# A helical minibinder against a fibroblast growth factor

The binder covers a patch of strands and loops on an archosaur fibroblast growth factor. Aromatic and aliphatic side chains lie along the strands, while the neighboring loops carry charged ones. Our 65-residue binder lays its first helix across both. Every structure and binding effect here is a computational prediction, with no experimental measurement behind it.

Target sequence: MAAAAAGNITTLPALPDDGGSGAFPPGHFKDPKRLYCKNGGFFLRINPDGRVDGVREKSDPHIKLQLQAEERGVVSIKGVNANRFLAMKEDGRLLALKCATEECFFFERLESNNYNTYRSRKYSDWYVALKRTGQYKPGPKTGPGQKAILFLPMSAKS

Starting binder: QEELKQLLENEVEALLVLFQRRGGFTIYELFEEIVDEVKKNHSKLSDEERDILADIVREKLREAQ

Predicted complex (target, then binder):
Amino acid sequence: MAAAAAGNITTLPALPDDGGSGAFPPGHFKDPKRLYCKNGGFFLRINPDGRVDGVREKSDPHIKLQLQAEERGVVSIKGVNANRFLAMKEDGRLLALKCATEECFFFERLESNNYNTYRSRKYSDWYVALKRTGQYKPGPKTGPGQKAILFLPMSAKS
Amino acid sequence: QEELKQLLENEVEALLVLFQRRGGFTIYELFEEIVDEVKKNHSKLSDEERDILADIVREKLREAQ
């Protein structure tokens, strides 16, 4: 037990400088992730039919996601099991497509509160977000400062 | 009741990850920081629910070692 080692202090690694770039831990783009939303405590889910929502059930097979770097600070988000890419549509719908398009890329930013946000590259005022009901929040209703846009990547390795 | 326990378990696990990003905590500090953060997020926990929270945090910290 780490608590029993009173003479030894176990510390978690510090995050690097929060200058907005993705100084994420090793394996961030290699290992599958779950994206935990601060608003309501839901994991982002990409369903096999392309619907996007949130669930709290850790064993749900469709919360396993692969983050892939398109370029520095820009990612795609793929449902591993659904094999679909998260997309933000021109009307602000959030859904998932079989092929990555221009609508499937998001700025991944480490915020000062240590959560990530995912902001549409094509529709740059709008964020990936979940409502407290577990439904996605439409892009036009999203904005900075909301809990709904705050996500924490968590390991989903089996 | 079980829905609340699952909610708190997921939140505690997430907070462990969140504070891992920050770093610099002893195990004892981590316990207190996580409990305090959950209490901020859930200002109306009963005494029983606070005891459940403490047990969850202890278990998750033990598992993280």

Each round edits the template, meaning the best design so far, and is judged against it.

## Round 1: E11Q + L18A + Q65G

With E11Q + L18A + Q65G, computed binding goes down sharply, and the binder cannot be placed reliably. Its Leu18 had nestled against the target's Asn114, Tyr115 and Leu152, which alanine is probably too short to reach. Binder Glu11 only grazed target Tyr36 and Gln65 made no lasting contact, so Leu18 is the leading suspect.

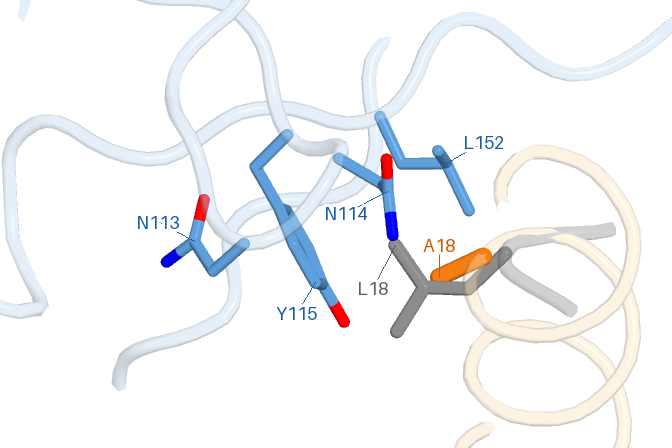
L18A beside target Asn114, Tyr115 and Leu152, with the old side chain gray, the new one orange and target residues blue. In every panel, a dashed line is a polar contact in that particular model; the discussion ignores those that don't recur across predictions.

## Round 2: R22E + A54K

Computed binding goes up with R22E + A54K, and this becomes the template. The binder's Arg22 only brushed target Asn114, and neither Glu22 nor Lys54, in the third helix, holds a contact. Direct contacts do not explain the gain.

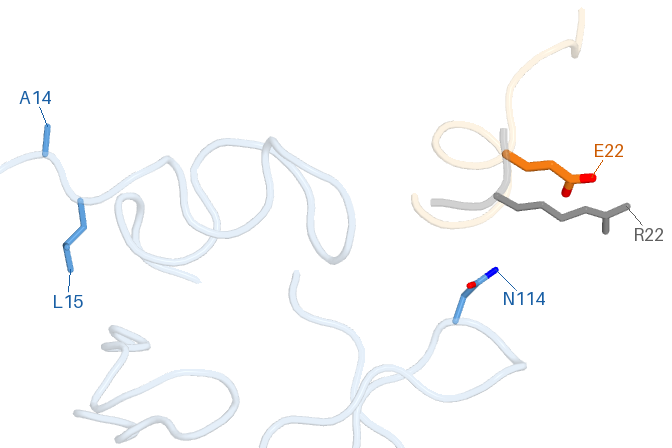
R22E near target Ala14, Leu15 and Asn114.

## Round 3: E11Q + A14L

E11Q + A14L sends computed binding far down, leaving no dependable pose. The binder's Ala14 sat against target Tyr36, which Glu11 skimmed. Leucine may be too bulky where the helix lies so close to the ring, though the edits are not separated.

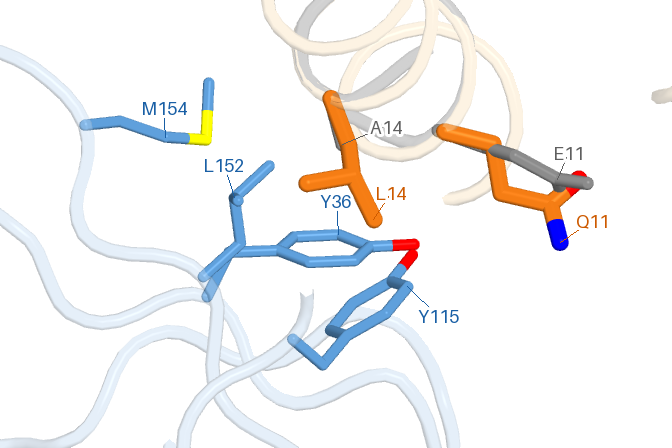
A14L and E11Q laid onto the template's pose, by target Tyr36, Tyr115, Leu152 and Met154.

## Round 4: L7F + V17I + R21K

After L7F + V17I + R21K, computed binding goes down steeply and the pose shifts. The binder's Phe7 keeps leucine's contact with target Arg56 and adds Gly40, while Ile17 keeps Leu152 and adds Met154. Binder Lys21, like the arginine, only grazes the target. The larger hydrophobic groups touch more, but may nudge the helix out of its seat.

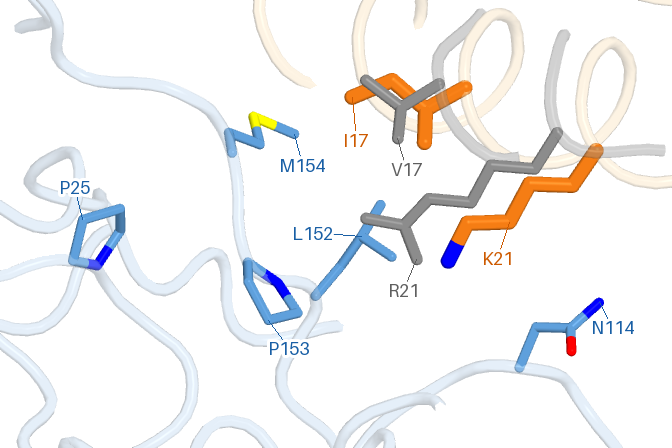
R21K and V17I with target Pro25, Asn114, Leu152, Pro153 and Met154.

## Round 5: L7P + E11I + E13L

L7P + E11I + E13L takes computed binding down a long way, and the placement becomes uncertain. The binder's Glu13 formed a salt bridge with target Arg34 and leaned on Met154; leucine cannot supply that charge. Proline at binder position 7 may also distort the helix where leucine met target Arg56.

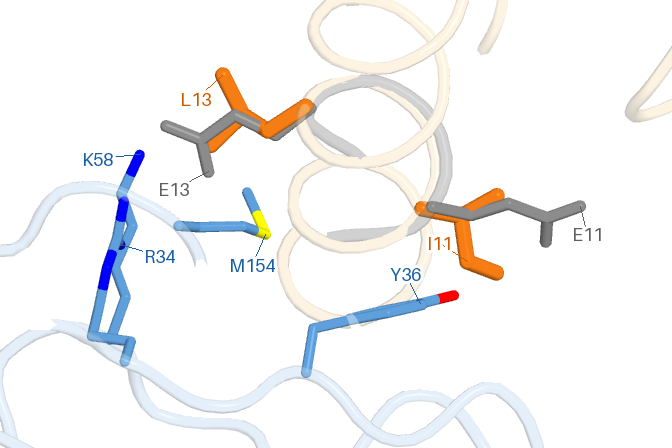
E13L and E11I laid onto the template's pose, near target Arg34, Tyr36, Lys58 and Met154.

## Round 6: E3A + A14R + L18Q

Computed binding goes down with E3A + A14R + L18Q, and the binder adopts a different pose. Its Glu3 had paired with target Arg56, Ala14 lay on Tyr36, and Leu18 covered the Tyr115 patch. None of the replacements keeps a contact, perhaps because long polar side chains suit that closely fitting face poorly.

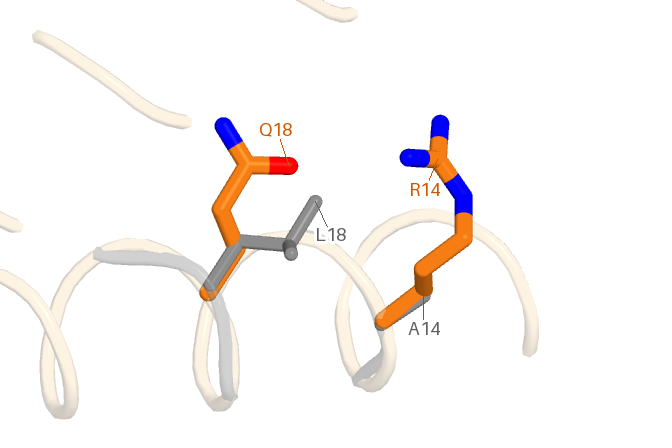
L18Q and A14R, with the old binder laid onto the new pose and no target residue close enough to draw.

## Round 7: Q6Y + N10Q + V17L

For Q6Y + N10Q + V17L, computed binding goes down heavily and no convincing pose emerges. The binder's Asn10 rested on target Tyr36 and Phe43 while hydrogen-bonding to the backbone of Gly41 and Arg56. Glutamine's extra methylene could misplace that amide. The edits also replace Gln6, which bonded to target Glu57, and Val17, which met Leu152.

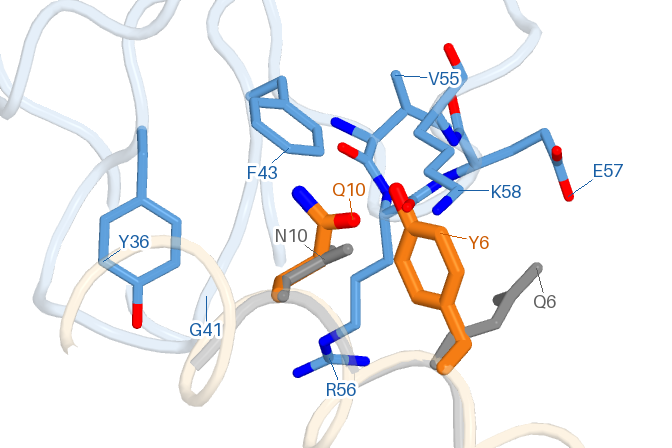
N10Q and Q6Y laid onto the template's pose, among target Tyr36, Gly41, Phe43, Arg56 and Glu57.

## Round 8: Q6K + L7Q

Q6K + L7Q drives computed binding sharply down, with the pose unresolved. The binder gives up Gln6's hydrogen bond to target Glu57 and Leu7's contact with Arg56. Lysine might in principle pair with the glutamate, but the target's Arg56 and Lys58 flank it and could repel another positive charge.

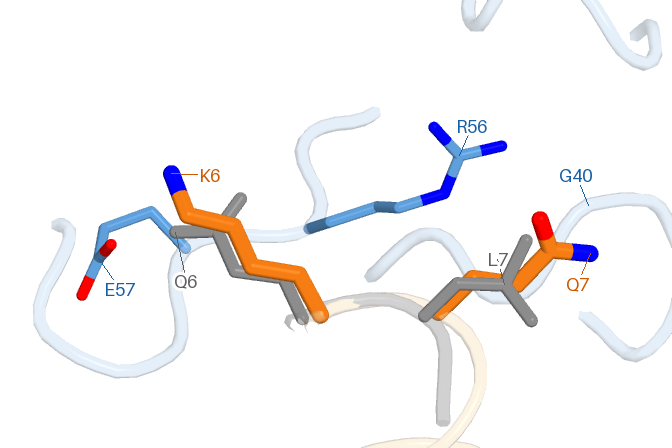
Q6K and L7Q by target Gly40, Arg56 and Glu57.

## Round 9: E3A + A14L

With E3A + A14L, computed binding goes far down and the binder finds no trustworthy position. Its Ala3 cannot form glutamate's salt bridge to target Arg56. Leu14 has now fared badly with two different partner edits, strengthening the inference that there is little room over target Tyr36.

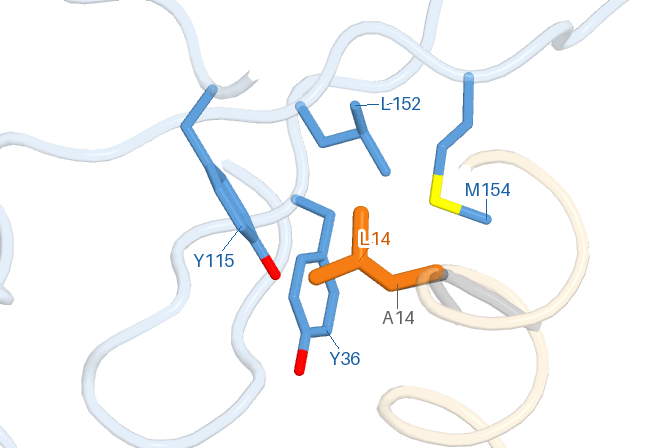
A14L laid onto the template's pose, against target Tyr36, Tyr115, Leu152 and Met154.

## Round 10: E3K + A14K

E3K + A14K brings computed binding down, in a different pose. Neither binder lysine engages the target, whereas Glu3 bridged to its Arg56 and Ala14 touched its Tyr36. Charge reversal and added bulk are both plausible causes.

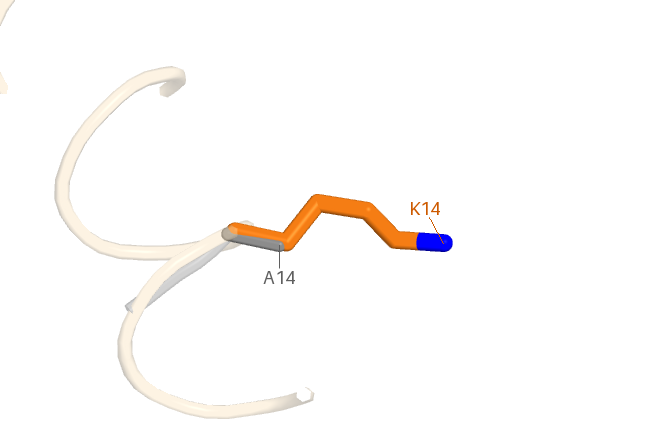
A14K, with the old binder laid onto the new pose and no target residue within drawing range.

## Round 11: Q6M + E11K + R21V

Computed binding goes down drastically with Q6M + E11K + R21V, and the docking is unreliable. Methionine lacks the amide with which binder Gln6 bonded to target Glu57. The binder's Glu11 and Arg21 made only glancing contacts, but lysine at 11 also brings positive charge toward a basic surface.

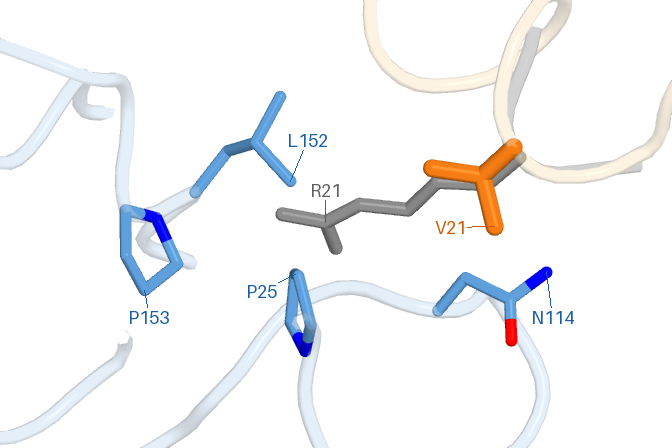
R21V laid onto the template's pose, near target Pro25, Asn114, Leu152 and Pro153.

## Round 12: E13R + A14V + R21F

E13R + A14V + R21F pushes computed binding a long way down, without a settled pose. Arginine replaces the binder's Glu13 opposite target Arg34, likely turning attraction into repulsion. Branched valine may crowd target Tyr36, and whether binder Phe21 could use the nearby Leu152 and Pro153 remains unknown.

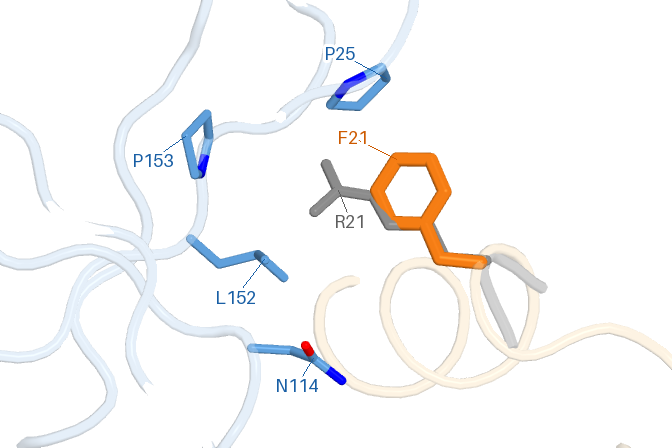
R21F laid onto the template's pose, beside target Pro25, Asn114, Leu152 and Pro153.

## Round 13: E3D + L18Q

Under E3D + L18Q, computed binding goes down steeply and the pose is in doubt. The binder's Asp3 keeps the charge that paired with target Arg56, though with less reach. Gln18 offers an amide where leucine met target Tyr115 and Leu152, consistent with that patch preferring a nonpolar partner.

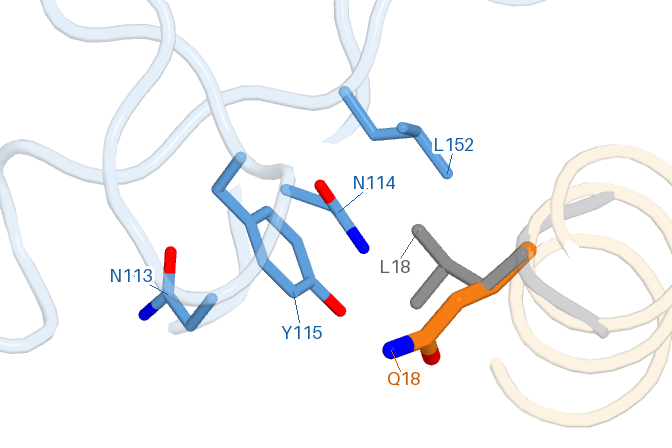
L18Q laid onto the template's pose, facing target Asn114, Tyr115 and Leu152.

## Round 14: L7Y + N10H

L7Y + N10H sends computed binding sharply down, and no placement is credible. Rings replace the binder's Leu7, against target Arg56, and Asn10, over Tyr36 and Phe43. Histidine probably cannot reproduce asparagine's backbone hydrogen bonds in the same space.

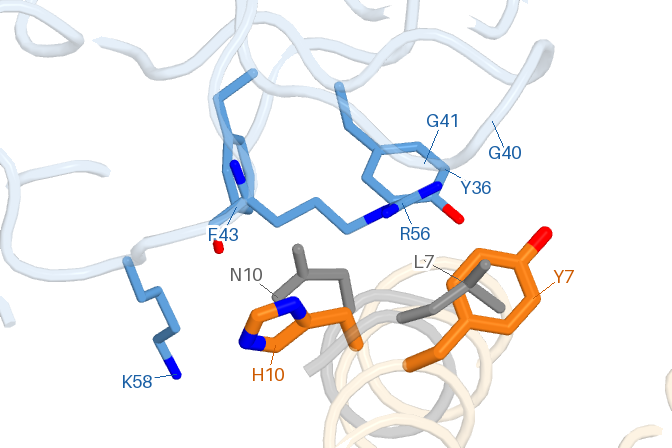
N10H and L7Y among target Tyr36, Gly41, Phe43 and Arg56.

## Round 15: I27P + Y28E + E29Q

With I27P + Y28E + E29Q, computed binding goes up, the pose shifts, and all three edits join the template. These positions begin the binder's second helix and have no persistent target contact before or after. Proline and glutamate often suit a helix's first turn, so the benefit may come through the fold, but the contacts cannot tell us.

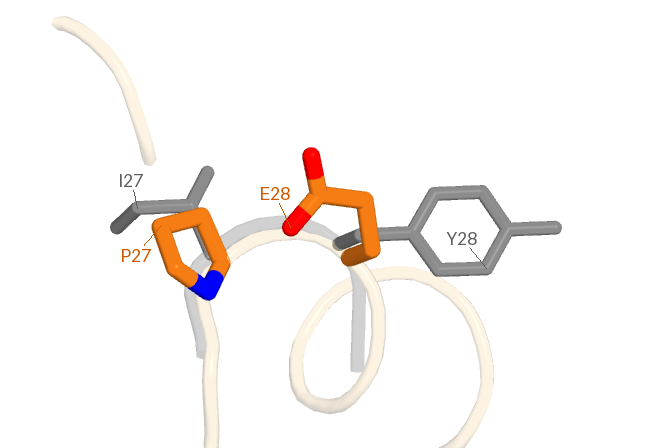
I27P and Y28E, with no target residue near enough to draw.

## Round 16: K5S + Q6S + V12L

Computed binding goes far down with K5S + Q6S + V12L. Of these binder residues, only Gln6 engaged the target, through Arg56 and Glu57, and serine reaches neither. Binder Leu7 also leaves target Arg56, and Asn10 loses Tyr36 and its bond to Gly41. Gains elsewhere, including a salt bridge from binder Glu9 to target Lys58, evidently do not compensate.

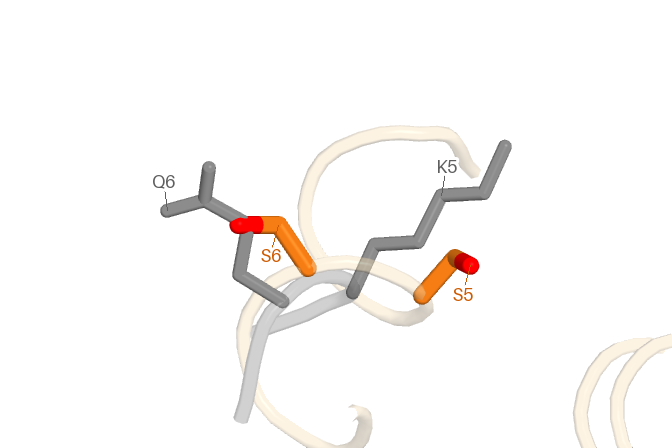
Q6S and K5S, with the old binder laid onto the new pose and no target residue close enough to show.

## Round 17: E3K + A14R + V17I

E3K + A14R + V17I takes computed binding down heavily, with no clear docking position. The binder's Glu3 only brushes target Arg56 in this template, so it has little contact to lose. Crowding seems the likelier cause, as larger side chains replace Ala14 on target Tyr36 and Val17 on Leu152.

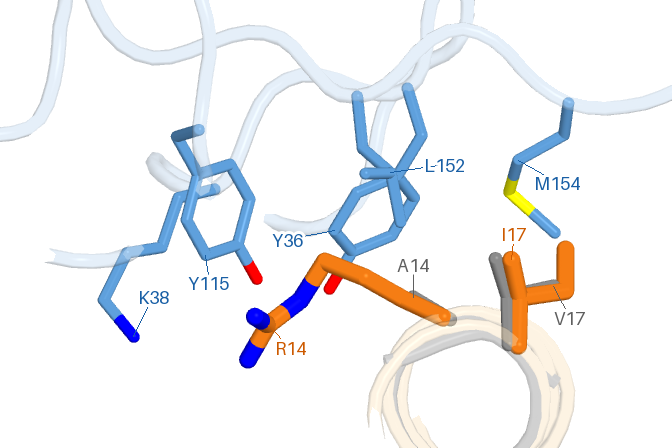
A14R and V17I laid onto the template's pose, near target Tyr36, Lys38, Tyr115, Leu152 and Met154.

## Round 18: N10L + K60Y

After N10L + K60Y, computed binding goes down sharply. The binder's Leu10 still meets target Tyr36 and Phe43, and touches Arg56 and Lys58, but asparagine's backbone hydrogen bonds vanish, as does Gln6's bond to target Glu57. Binder Tyr60 removes a like-charge approach to target Lys58, and Arg21 gains bonds to target Asn114 and Asn116. The lost polar anchoring probably outweighs these gains.

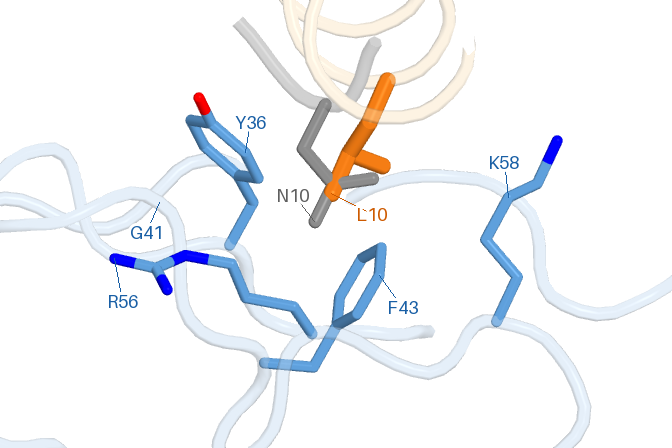
N10L with target Tyr36, Gly41, Phe43, Arg56 and Lys58.

## What this target wants

The best design is the round 15 template, carrying R22E + I27P + Y28E + E29Q + A54K. Its computed binding is far above the start's, with a confidently modelled interface, although none of the five new side chains holds a target contact.

Final binder: QEELKQLLENEVEALLVLFQREGGFTPEQLFEEIVDEVKKNHSKLSDEERDILKDIVREKLREAQ

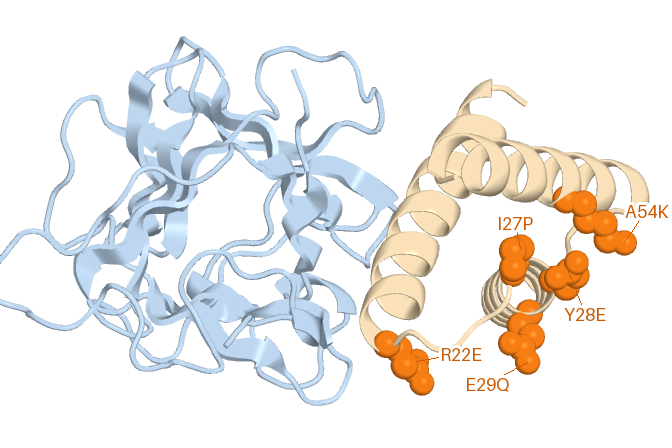
The final complex, with the target pale blue, the binder pale orange and side chains that differ from the start as orange spheres.

The predictions favor keeping one face of the binder's first helix intact, though no edit was tested alone. At the polar end, they favor Gln6 bonding to target Glu57, Leu7 along Arg56, and above all a short amide at 10 that lies over Tyr36 and Phe43 and bonds to the backbone of Gly41 and Arg56. Binder position 13 appears to need an acid for target Arg34 and Lys58.

Farther along, they favor a tiny Ala14 against target Tyr36, a compact Val17 on Leu152, and a nonpolar Leu18 against Asn114, Tyr115 and Leu152. They argue against extra bulk at binder positions 7, 14 and 17, positive charge at 13, a polar or shortened side chain at 18, and trading the hydrogen bonds at 6 and 10 for hydrophobic contact. Both predicted gains come from edits away from this face.